# Editing a minibinder against a TerB family protein

The target is a TerB family tellurite resistance protein from an unclassified Fusobacterium.

Target sequence: MLLKQLSNKDKEYFWILTNYLMMADGKIADEEIAIMKEYAEEMEYEKKIEKVSKEEVEKVVENLKSHSPREKRIIYFELLALAFSDLVFADEEKMFLDEVGEKFGISENERNEMIDIVNGLTILYRDIYQFINKNN

Starting binder: RNFILRFLIEEAKENGVSADELTREYEKKGDKIIQYLRDNGMNDAAEFFREIVQEEVREIEKNL

The predicted pose of the binder on its target:
């Protein structure tokens, strides 16, 4: 899992960003809560799902800017994948991810390629589910 | 995305799909997407996708 490569401090930063992203429109579905709990388990990170201020997010993004290009791309990709996980990509989520991507030095072309990767994974998972259940 | 993989592993267990069967199909389907990305000149994206598939195959082998 790409997130396991992150330090404990970077896991805290990622958690703050995910809370902001998932609660940006003021609503969080049961599916999104379940997904965030899976991230917490994977990172071995014990934090509650909670509303995060924009000021906290801005500080986190600023602290992350000095990280390696690879670390920033991992973080951006996992946020993007999370935003696509509920099949609804709200304008607020898109605006946030574009802002983060620009601050991380991830070009618009690179961001579009990452969206193609997320779409490719969606197709892969659907095809694998169909394979598993082909005789049902 | 890790949530979906864990769900797929549990579905494979319930349907009697072996790690070898699931891994082979995972790589087969992943290779088609990798080739699509390369055919469109997105070689860095194709490599990133390939790394993800390899990571997910390792999870399948570990947990199934």
């Amino acid at each position: 899992m790409l997130l396991k490569q992150l330090s404990n401090k970077d896991k805290e930063y990622f958690w703050i960003l995910t809370n902001y992203l998932m609660m940006a429109d003021g609503k969080i579905a049961d599916e999104e809560i379940a997904i965030m709990k899976e991230y917490a388990e994977e990172m071995e990170y014990e934090k509650k799902i909670e509303k995060v201020s924009k000021e906290e997010v801005e500080k986190v993004v600023e602290n992350l800017k000095s990280h390696s290009p690879r670390e920033k791309r991992i973080i951006y990709f996992e946020l993007l994948a999370l935003a696509f996980s509920d099949l609804v990509f709200a304008d607020e989520e898109k605006m946030f991810l574009d802002e983060v991507g620009e601050k991380f030095g991830i070009s618009e072309n690179e961001r579009n390629e990452m969206i193609d990767i997320v779409n490719g994974l969606t197709i892969l998972y659907r095809d694998i589910y169909q394979f598993i259940n082909k005789n049902n | 995305r890790n949530f979906i993989l864990r769900f797929l592993i549990e579905e494979a267990k319930e349907n009697g799909v072996s790690a070898d069967e699931l891994t082979r199909e995972y790589e087969k389907k992943g290779d088609k997407i990798i080739q699509y990305l390369r055919d469109n000149g997105m070689n860095d994206a194709a490599e990133f996708f390939r790394e993800i598939v390899q990571e997910e195959v390792r999870e399948i082998e570990k947990n199934l």

Every structure and every effect on binding described here comes from computation, not experiment.

## Round 1: Glu11→Asp

Carrying Glu11→Asp, the binder is predicted to bind like the running best, which is still the starting design. In the binder's first helix, Glu11 lies against target Tyr129 and Ile132. The shorter Asp reaches only Ile132, suggesting that this position's Tyr129 contact matters little. The edit is not kept.

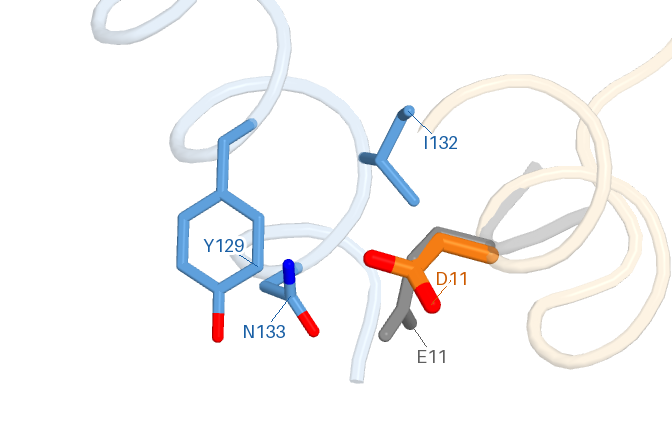
Glu11→Asp beside target Tyr129, Ile132 and Asn133, with the old side chain gray, the new one orange and target residues blue. Only one of the repeated predictions is pictured each time, with dashes for its possible hydrogen bonds; the text goes by what most predictions agree on, which may be fewer bonds.

## Round 2: Lys29→Arg

Lys29→Arg likely makes the binder neither tighter nor looser, so Lys stays. This second-helix position gains a salt bridge to target Asp127 but lets go of Leu124. Elsewhere, binder Glu55 loses its hydrogen bond to the target's Met1 backbone. Gains and losses may cancel.

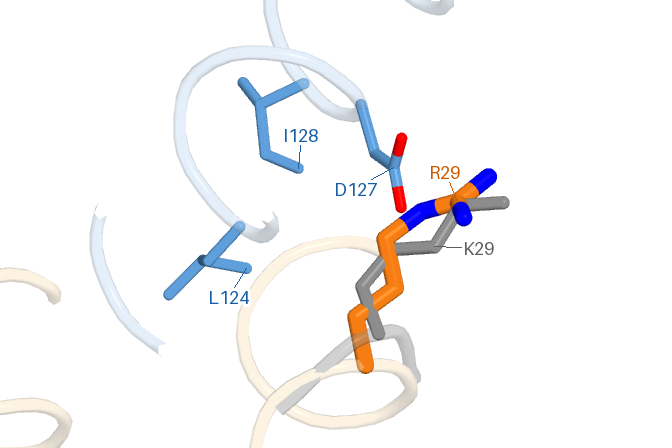
Lys29→Arg with target Leu124, Asp127 and Ile128.

## Round 3: Ala12→Thr/Asn15→Ser/Ala45→Asn

In the Ala12→Thr/Asn15→Ser/Ala45→Asn variant, predicted recognition of the target is poorer, and the edits are dropped. Asn45, in the third helix, adds hydrogen bonds to target Arg73 and Glu113. However, Thr12 and Ser15 only graze target Ile132, binder Glu11 and Val17 lose contact with it, and position 15 gives up its hydrogen bond to target Asn136. Looser packing around Ile132 plausibly outweighs the new bonds.

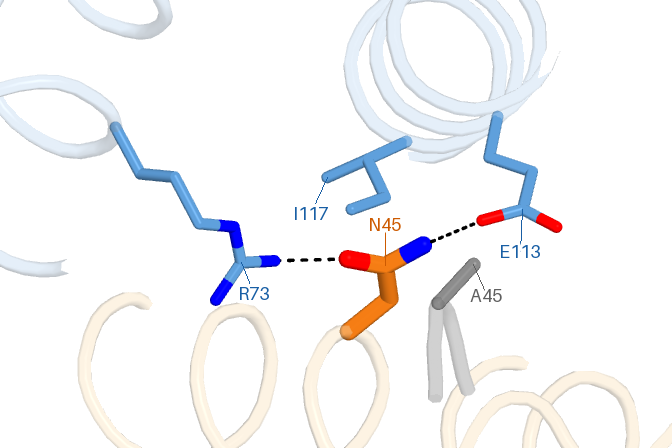
Ala45→Asn with target Arg73, Glu113 and Ile117.

## Round 4: Ala12→Glu/Glu21→Ile/Tyr26→Phe

Checked in silico, Ala12→Glu/Glu21→Ile/Tyr26→Phe looks like a large downgrade and is discarded. The variant cannot be placed reliably on the target. Beforehand, binder Ala12 touches target Ile132, Glu21 brushes Phe131, and Tyr26 rests against Leu124 and Ile128. Forcing a charged Glu against Ile132 could be costly, but no edit is isolated.

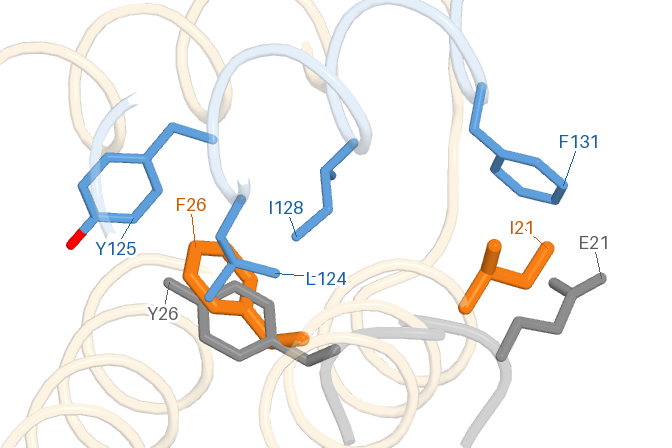
Tyr26→Phe and Glu21→Ile with target Leu124, Tyr125, Ile128 and Phe131.

## Round 5: Phe3→Tyr/Arg6→Tyr/Leu22→Met

The prediction places Phe3→Tyr/Arg6→Tyr/Leu22→Met level with the running best, which stands. Binder Tyr3 keeps the contacts with target Ile35 and Glu38, and Met22 remains a hydrophobic partner for Ile132. Tyr6 forfeits the salt bridges to target Glu38 and Glu41, so these seem dispensable, unless the other edits compensate.

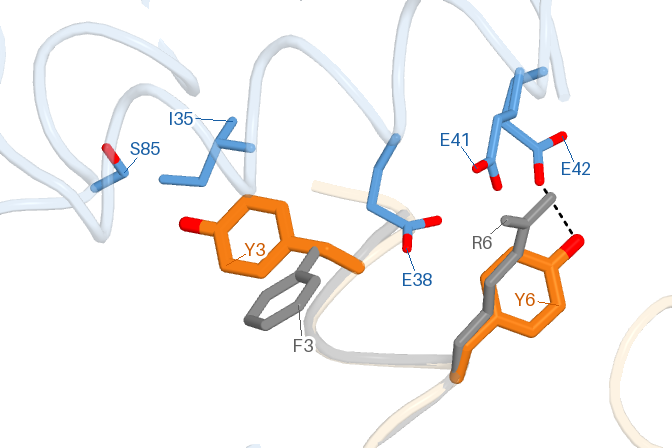
Phe3→Tyr and Arg6→Tyr with target Ile35, Glu38, Glu41, Glu42 and Ser85.

## Round 6: Phe7→Tyr/Glu11→His/Glu56→Ser

Carrying Phe7→Tyr/Glu11→His/Glu56→Ser, the binder is expected to bind worse than the running best, so none is kept. Binder Tyr7 still meets target Tyr129, and His11 adds a hydrogen bond to Asn133. Ser56, though, loses the packing and hydrogen bond that Glu makes with target Tyr125. Ser may be too short, although binder Leu8 slipping off target Ile132 could also contribute.

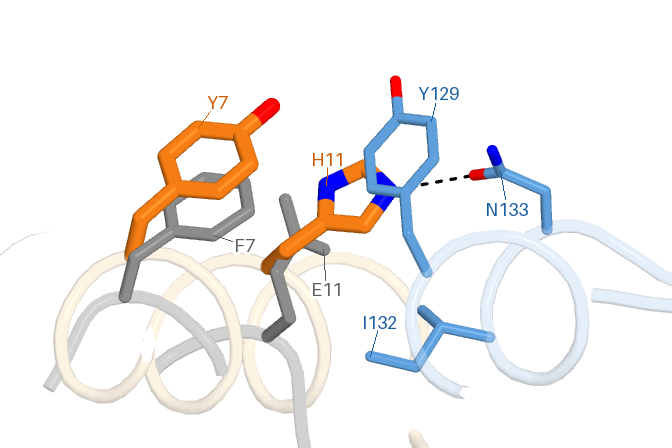
Glu11→His and Phe7→Tyr with target Tyr129, Ile132 and Asn133.

## Round 7: Asn15→Tyr/Ala45→Lys/Phe48→Gly

Asn15→Tyr/Ala45→Lys/Phe48→Gly likely makes the binder far looser and is set aside. No trustworthy complex emerges. In the running best, binder Phe48 covers target Leu2, Phe77 and Ile117. Gly removes that ring and tends to destabilize helices. Larger residues at binder positions 15 and 45 might also crowd target Ile132 and Ile117, so the cause remains open.

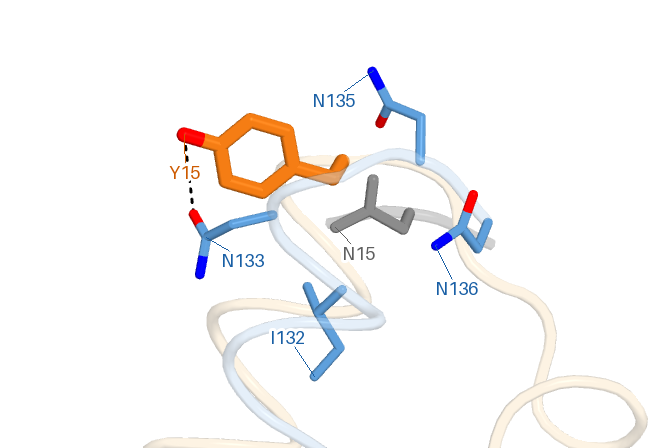
Asn15→Tyr with target Ile132, Asn133, Asn135 and Asn136.

## Round 8: Glu55→Arg

In the Glu55→Arg variant, modelled recognition is much poorer, so Glu stays. Arg still touches the target's Met1 but no longer hydrogen-bonds to its backbone. That bond vanishes harmlessly in round 2, so the contacts alone do not explain the drop. A positive charge may be unwelcome near the target's amino terminus and Lys4.

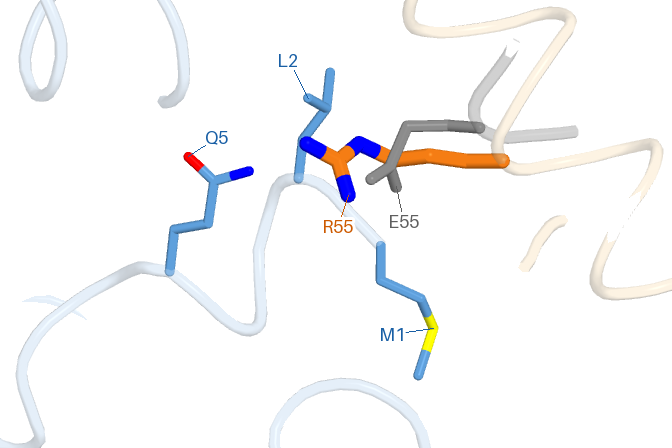
Glu55→Arg with target Met1, Leu2 and Gln5.

## Round 9: Arg1→Met

On computation, Arg1→Met looks like a wash and is not adopted. The binder's first residue trades a salt bridge with target Glu78 for packing against Ala81, Leu121 and Tyr125, plus a backbone hydrogen bond to Tyr39. The two arrangements appear to be worth about the same.

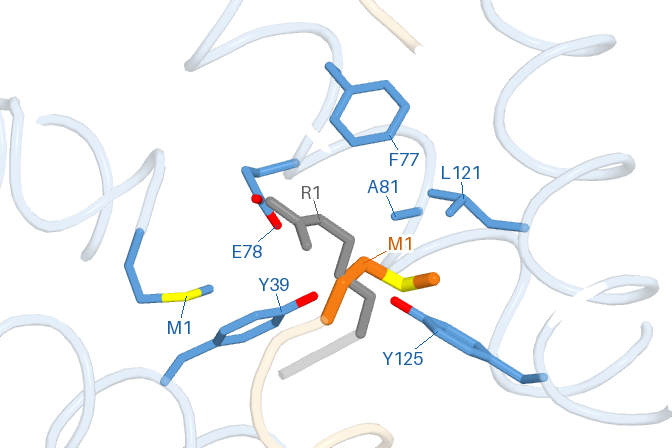
Arg1→Met with target Met1, Tyr39, Phe77, Glu78, Ala81, Leu121 and Tyr125.

## Round 10: Leu22→Gln

Modelling puts Leu22→Gln far below the running best, so Leu stays. Binder Leu22 sits against target Ile132, and with Gln the binding arrangement becomes uncertain. Since Met is tolerated in round 5, the position probably needs a hydrophobic side chain, whether to cover Ile132 or to support the binder's own fold.

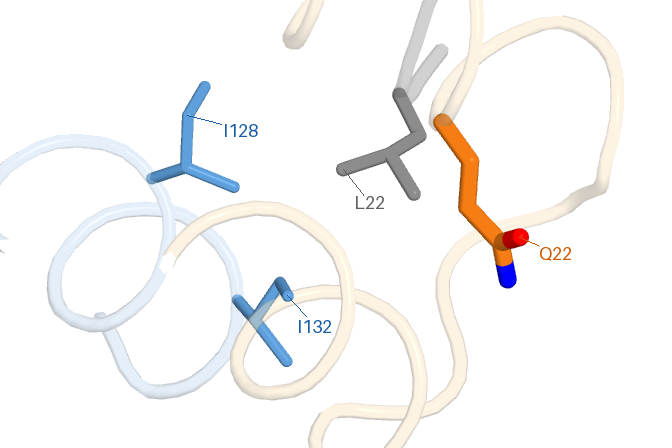
Leu22→Gln, laid onto the earlier design's pose, with target Ile128 and Ile132.

## Round 11: Arg1→Met/Asn15→Lys/Leu37→Phe

Carrying Arg1→Met/Asn15→Lys/Leu37→Phe, the binder is predicted to bind better and becomes the running best. In the second helix, Phe37 reaches target Asp116 and Ile117, where Leu makes no lasting contact. Binder Lys15 lies along target Ile132 and Asn136 and hydrogen-bonds to Asn133. Binder Met1 only brushes target Tyr39 here. Because that edit is neutral alone, the gain probably involves Lys15, Phe37 or the combination.

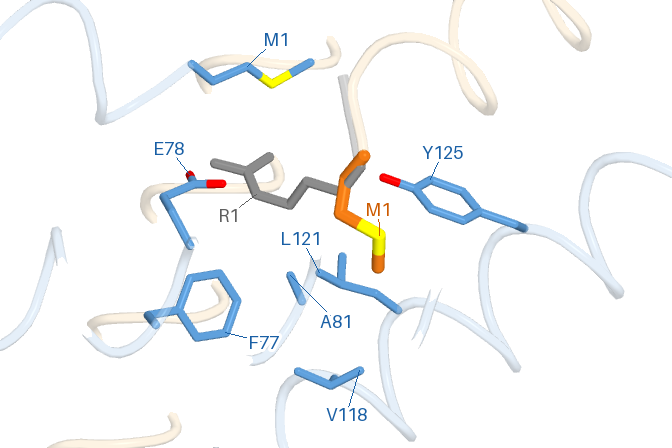
Arg1→Met with target Met1, Phe77, Glu78, Ala81, Val118, Leu121 and Tyr125.

## Round 12: Phe49→Leu

Phe49→Leu likely leaves binding as it is, and Phe is retained. Binder Phe49 spans target Gly120, Leu121 and Leu124, whereas Leu meets Ile117 and Leu121. This hydrophobic patch apparently does not require an aromatic ring.

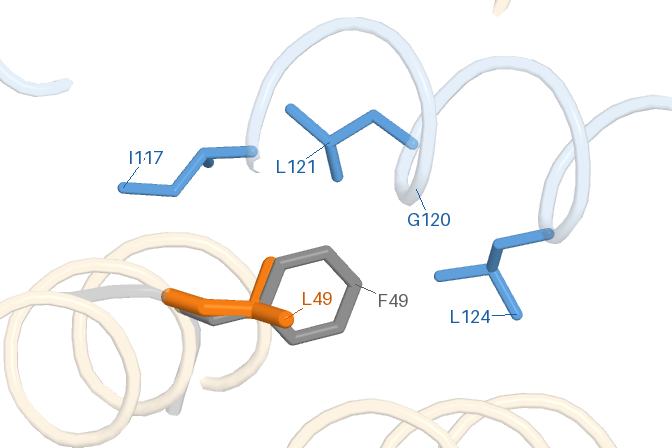
Phe49→Leu with target Ile117, Gly120, Leu121 and Leu124.

## Round 13: Glu21→Arg/Lys29→Tyr/Phe49→Trp

In the Glu21→Arg/Lys29→Tyr/Phe49→Trp variant, computed recognition is poorer, and the edits are dropped. Each new side chain touches more of the target: Arg21 settles against Phe131, Tyr29 adds Leu124 and Ile128, and Trp49 adds Ile117. Yet binder Glu25 loses target Ile128, and binder Ile33 loses target Leu124. The extra bulk may displace neighbours that already fit.

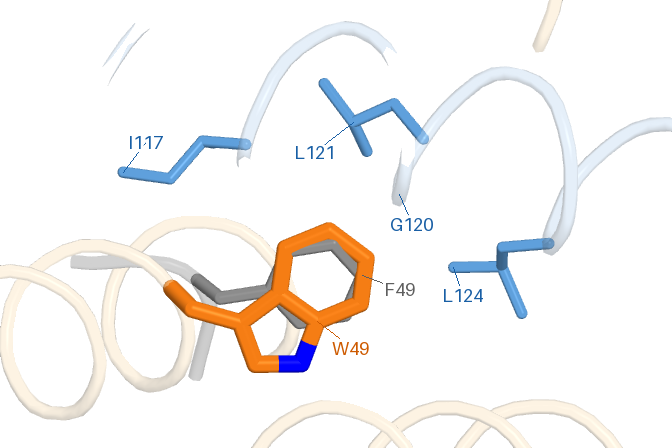
Phe49→Trp with target Ile117, Gly120, Leu121 and Leu124.

## Round 14: Asn2→Ala/Phe3→Glu/Glu56→Asp

Tested in silico, Asn2→Ala/Phe3→Glu/Glu56→Asp looks like an upgrade and becomes the running best. Binder Ala2 nestles against target Met1 and Tyr39, where Asn only skims Met1 and Glu42. Binder Glu3 keeps the contacts with target Ile35 and Glu38 and hydrogen-bonds to Ser85. Binder Asp56 preserves the hydrogen bond to target Tyr125 and adds one to the target's Met1 backbone.

The binder's own Met1 also gains a backbone hydrogen bond to target Ser85. Together the edits seem to seat the binder's amino terminus more snugly, though none can be credited alone.

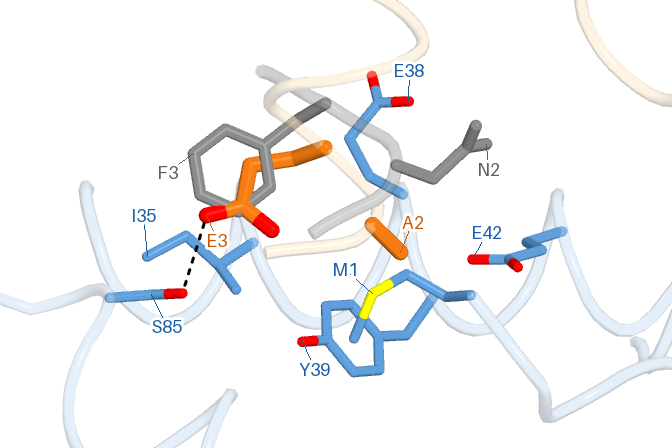
Phe3→Glu and Asn2→Ala with target Met1, Ile35, Glu38, Tyr39, Glu42 and Ser85.

## Round 15: Leu5→Phe

The prediction ranks Leu5→Phe above the running best, and it is carried forward. Both side chains touch target Tyr125, but a ring may fit that aromatic neighbour better. Nearby, binder Met1 gains a backbone-to-backbone hydrogen bond with target Ala81, binder Glu3 reaches target Tyr39, and binder Arg6 meets target Glu42. Part of the benefit may therefore come from repositioning the first helix.

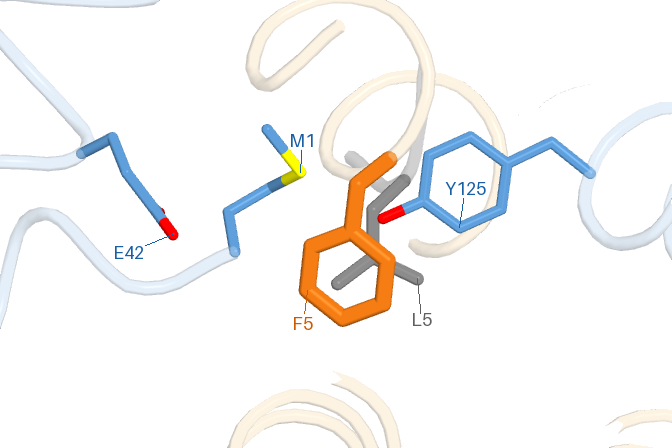
Leu5→Phe with target Met1, Glu42 and Tyr125.

## Round 16: Met1→Gln/Glu25→Leu/Lys62→Arg

Carrying Met1→Gln/Glu25→Leu/Lys62→Arg, the binder is predicted to bind far worse, and the running best stands. Binder Gln1 keeps target Ala81 and Tyr125 but loses Met1, Leu121 and Thr122, along with its backbone hydrogen bonds. Binder Ala2 and Glu3 lose hydrogen bonds too. Leu25 preserves the contacts with target Ile128 and Phe131, while Arg62 brings positive charge near target Lys4. An unseated amino terminus is a plausible cause, perhaps compounded by repulsion.

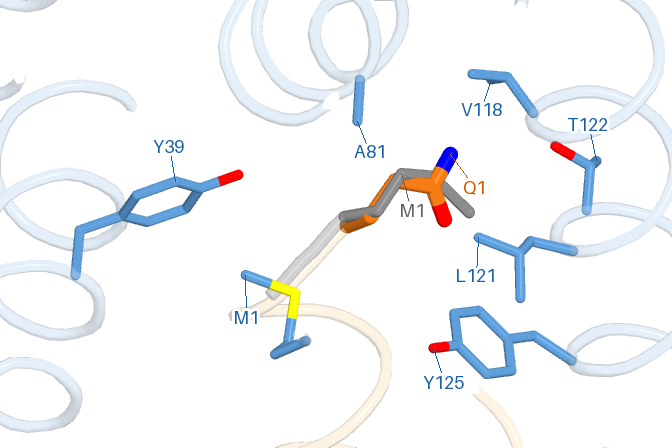
Met1→Gln with target Met1, Tyr39, Ala81, Val118, Leu121, Thr122 and Tyr125.

## The resulting design

The best design comes from round 15 and carries Arg1→Met/Asn2→Ala/Phe3→Glu/Leu5→Phe/Asn15→Lys/Leu37→Phe/Glu56→Asp. It is predicted to bind far better than the starting design, with a confidently modelled interface.

Final binder: MAEIFRFLIEEAKEKGVSADELTREYEKKGDKIIQYFRDNGMNDAAEFFREIVQEDVREIEKNL

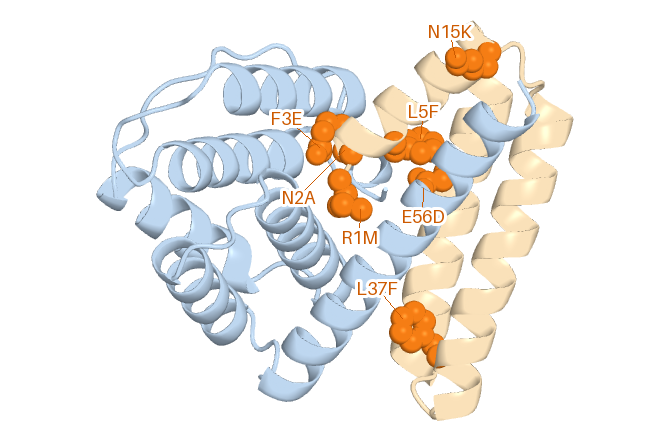
The whole final complex, with the target pale blue, the binder pale orange and side chains that differ from the start as orange spheres.

## What this target wants

The predictions favor hydrophobic coverage of the target helix running from Ile117 to Ile132. Binder Phe37, Ala45, Phe48, Phe49 and Ile52 cover its Ile117 and Leu121 end, with Leu also acceptable at 49. Binder Phe5 improves on Leu beside target Tyr125. Around target Ile132, the favored arrangement has binder Leu8, a small Ala12, Lys15 and a hydrophobic residue at 22.

They also favor a closely seated binder amino terminus, with Met1, Ala2 and Glu3 fitted around target Tyr39, Ala81 and Ser85. Acidic side chains at binder positions 55 and 56 suit the target's own amino terminus and Tyr125.

The clearest things to avoid are polar Gln at binder position 22 and positive Arg at 55. Combined edits suggest further caution about enlarging Ala12 or Ala45, removing the Phe48 ring, shortening position 56 to Ser, replacing Met1 with Gln, or adding bulk at 21, 29 and 49 together. An extra salt bridge or hydrogen bond brings no assured gain in predicted binding when existing packing is lost with it.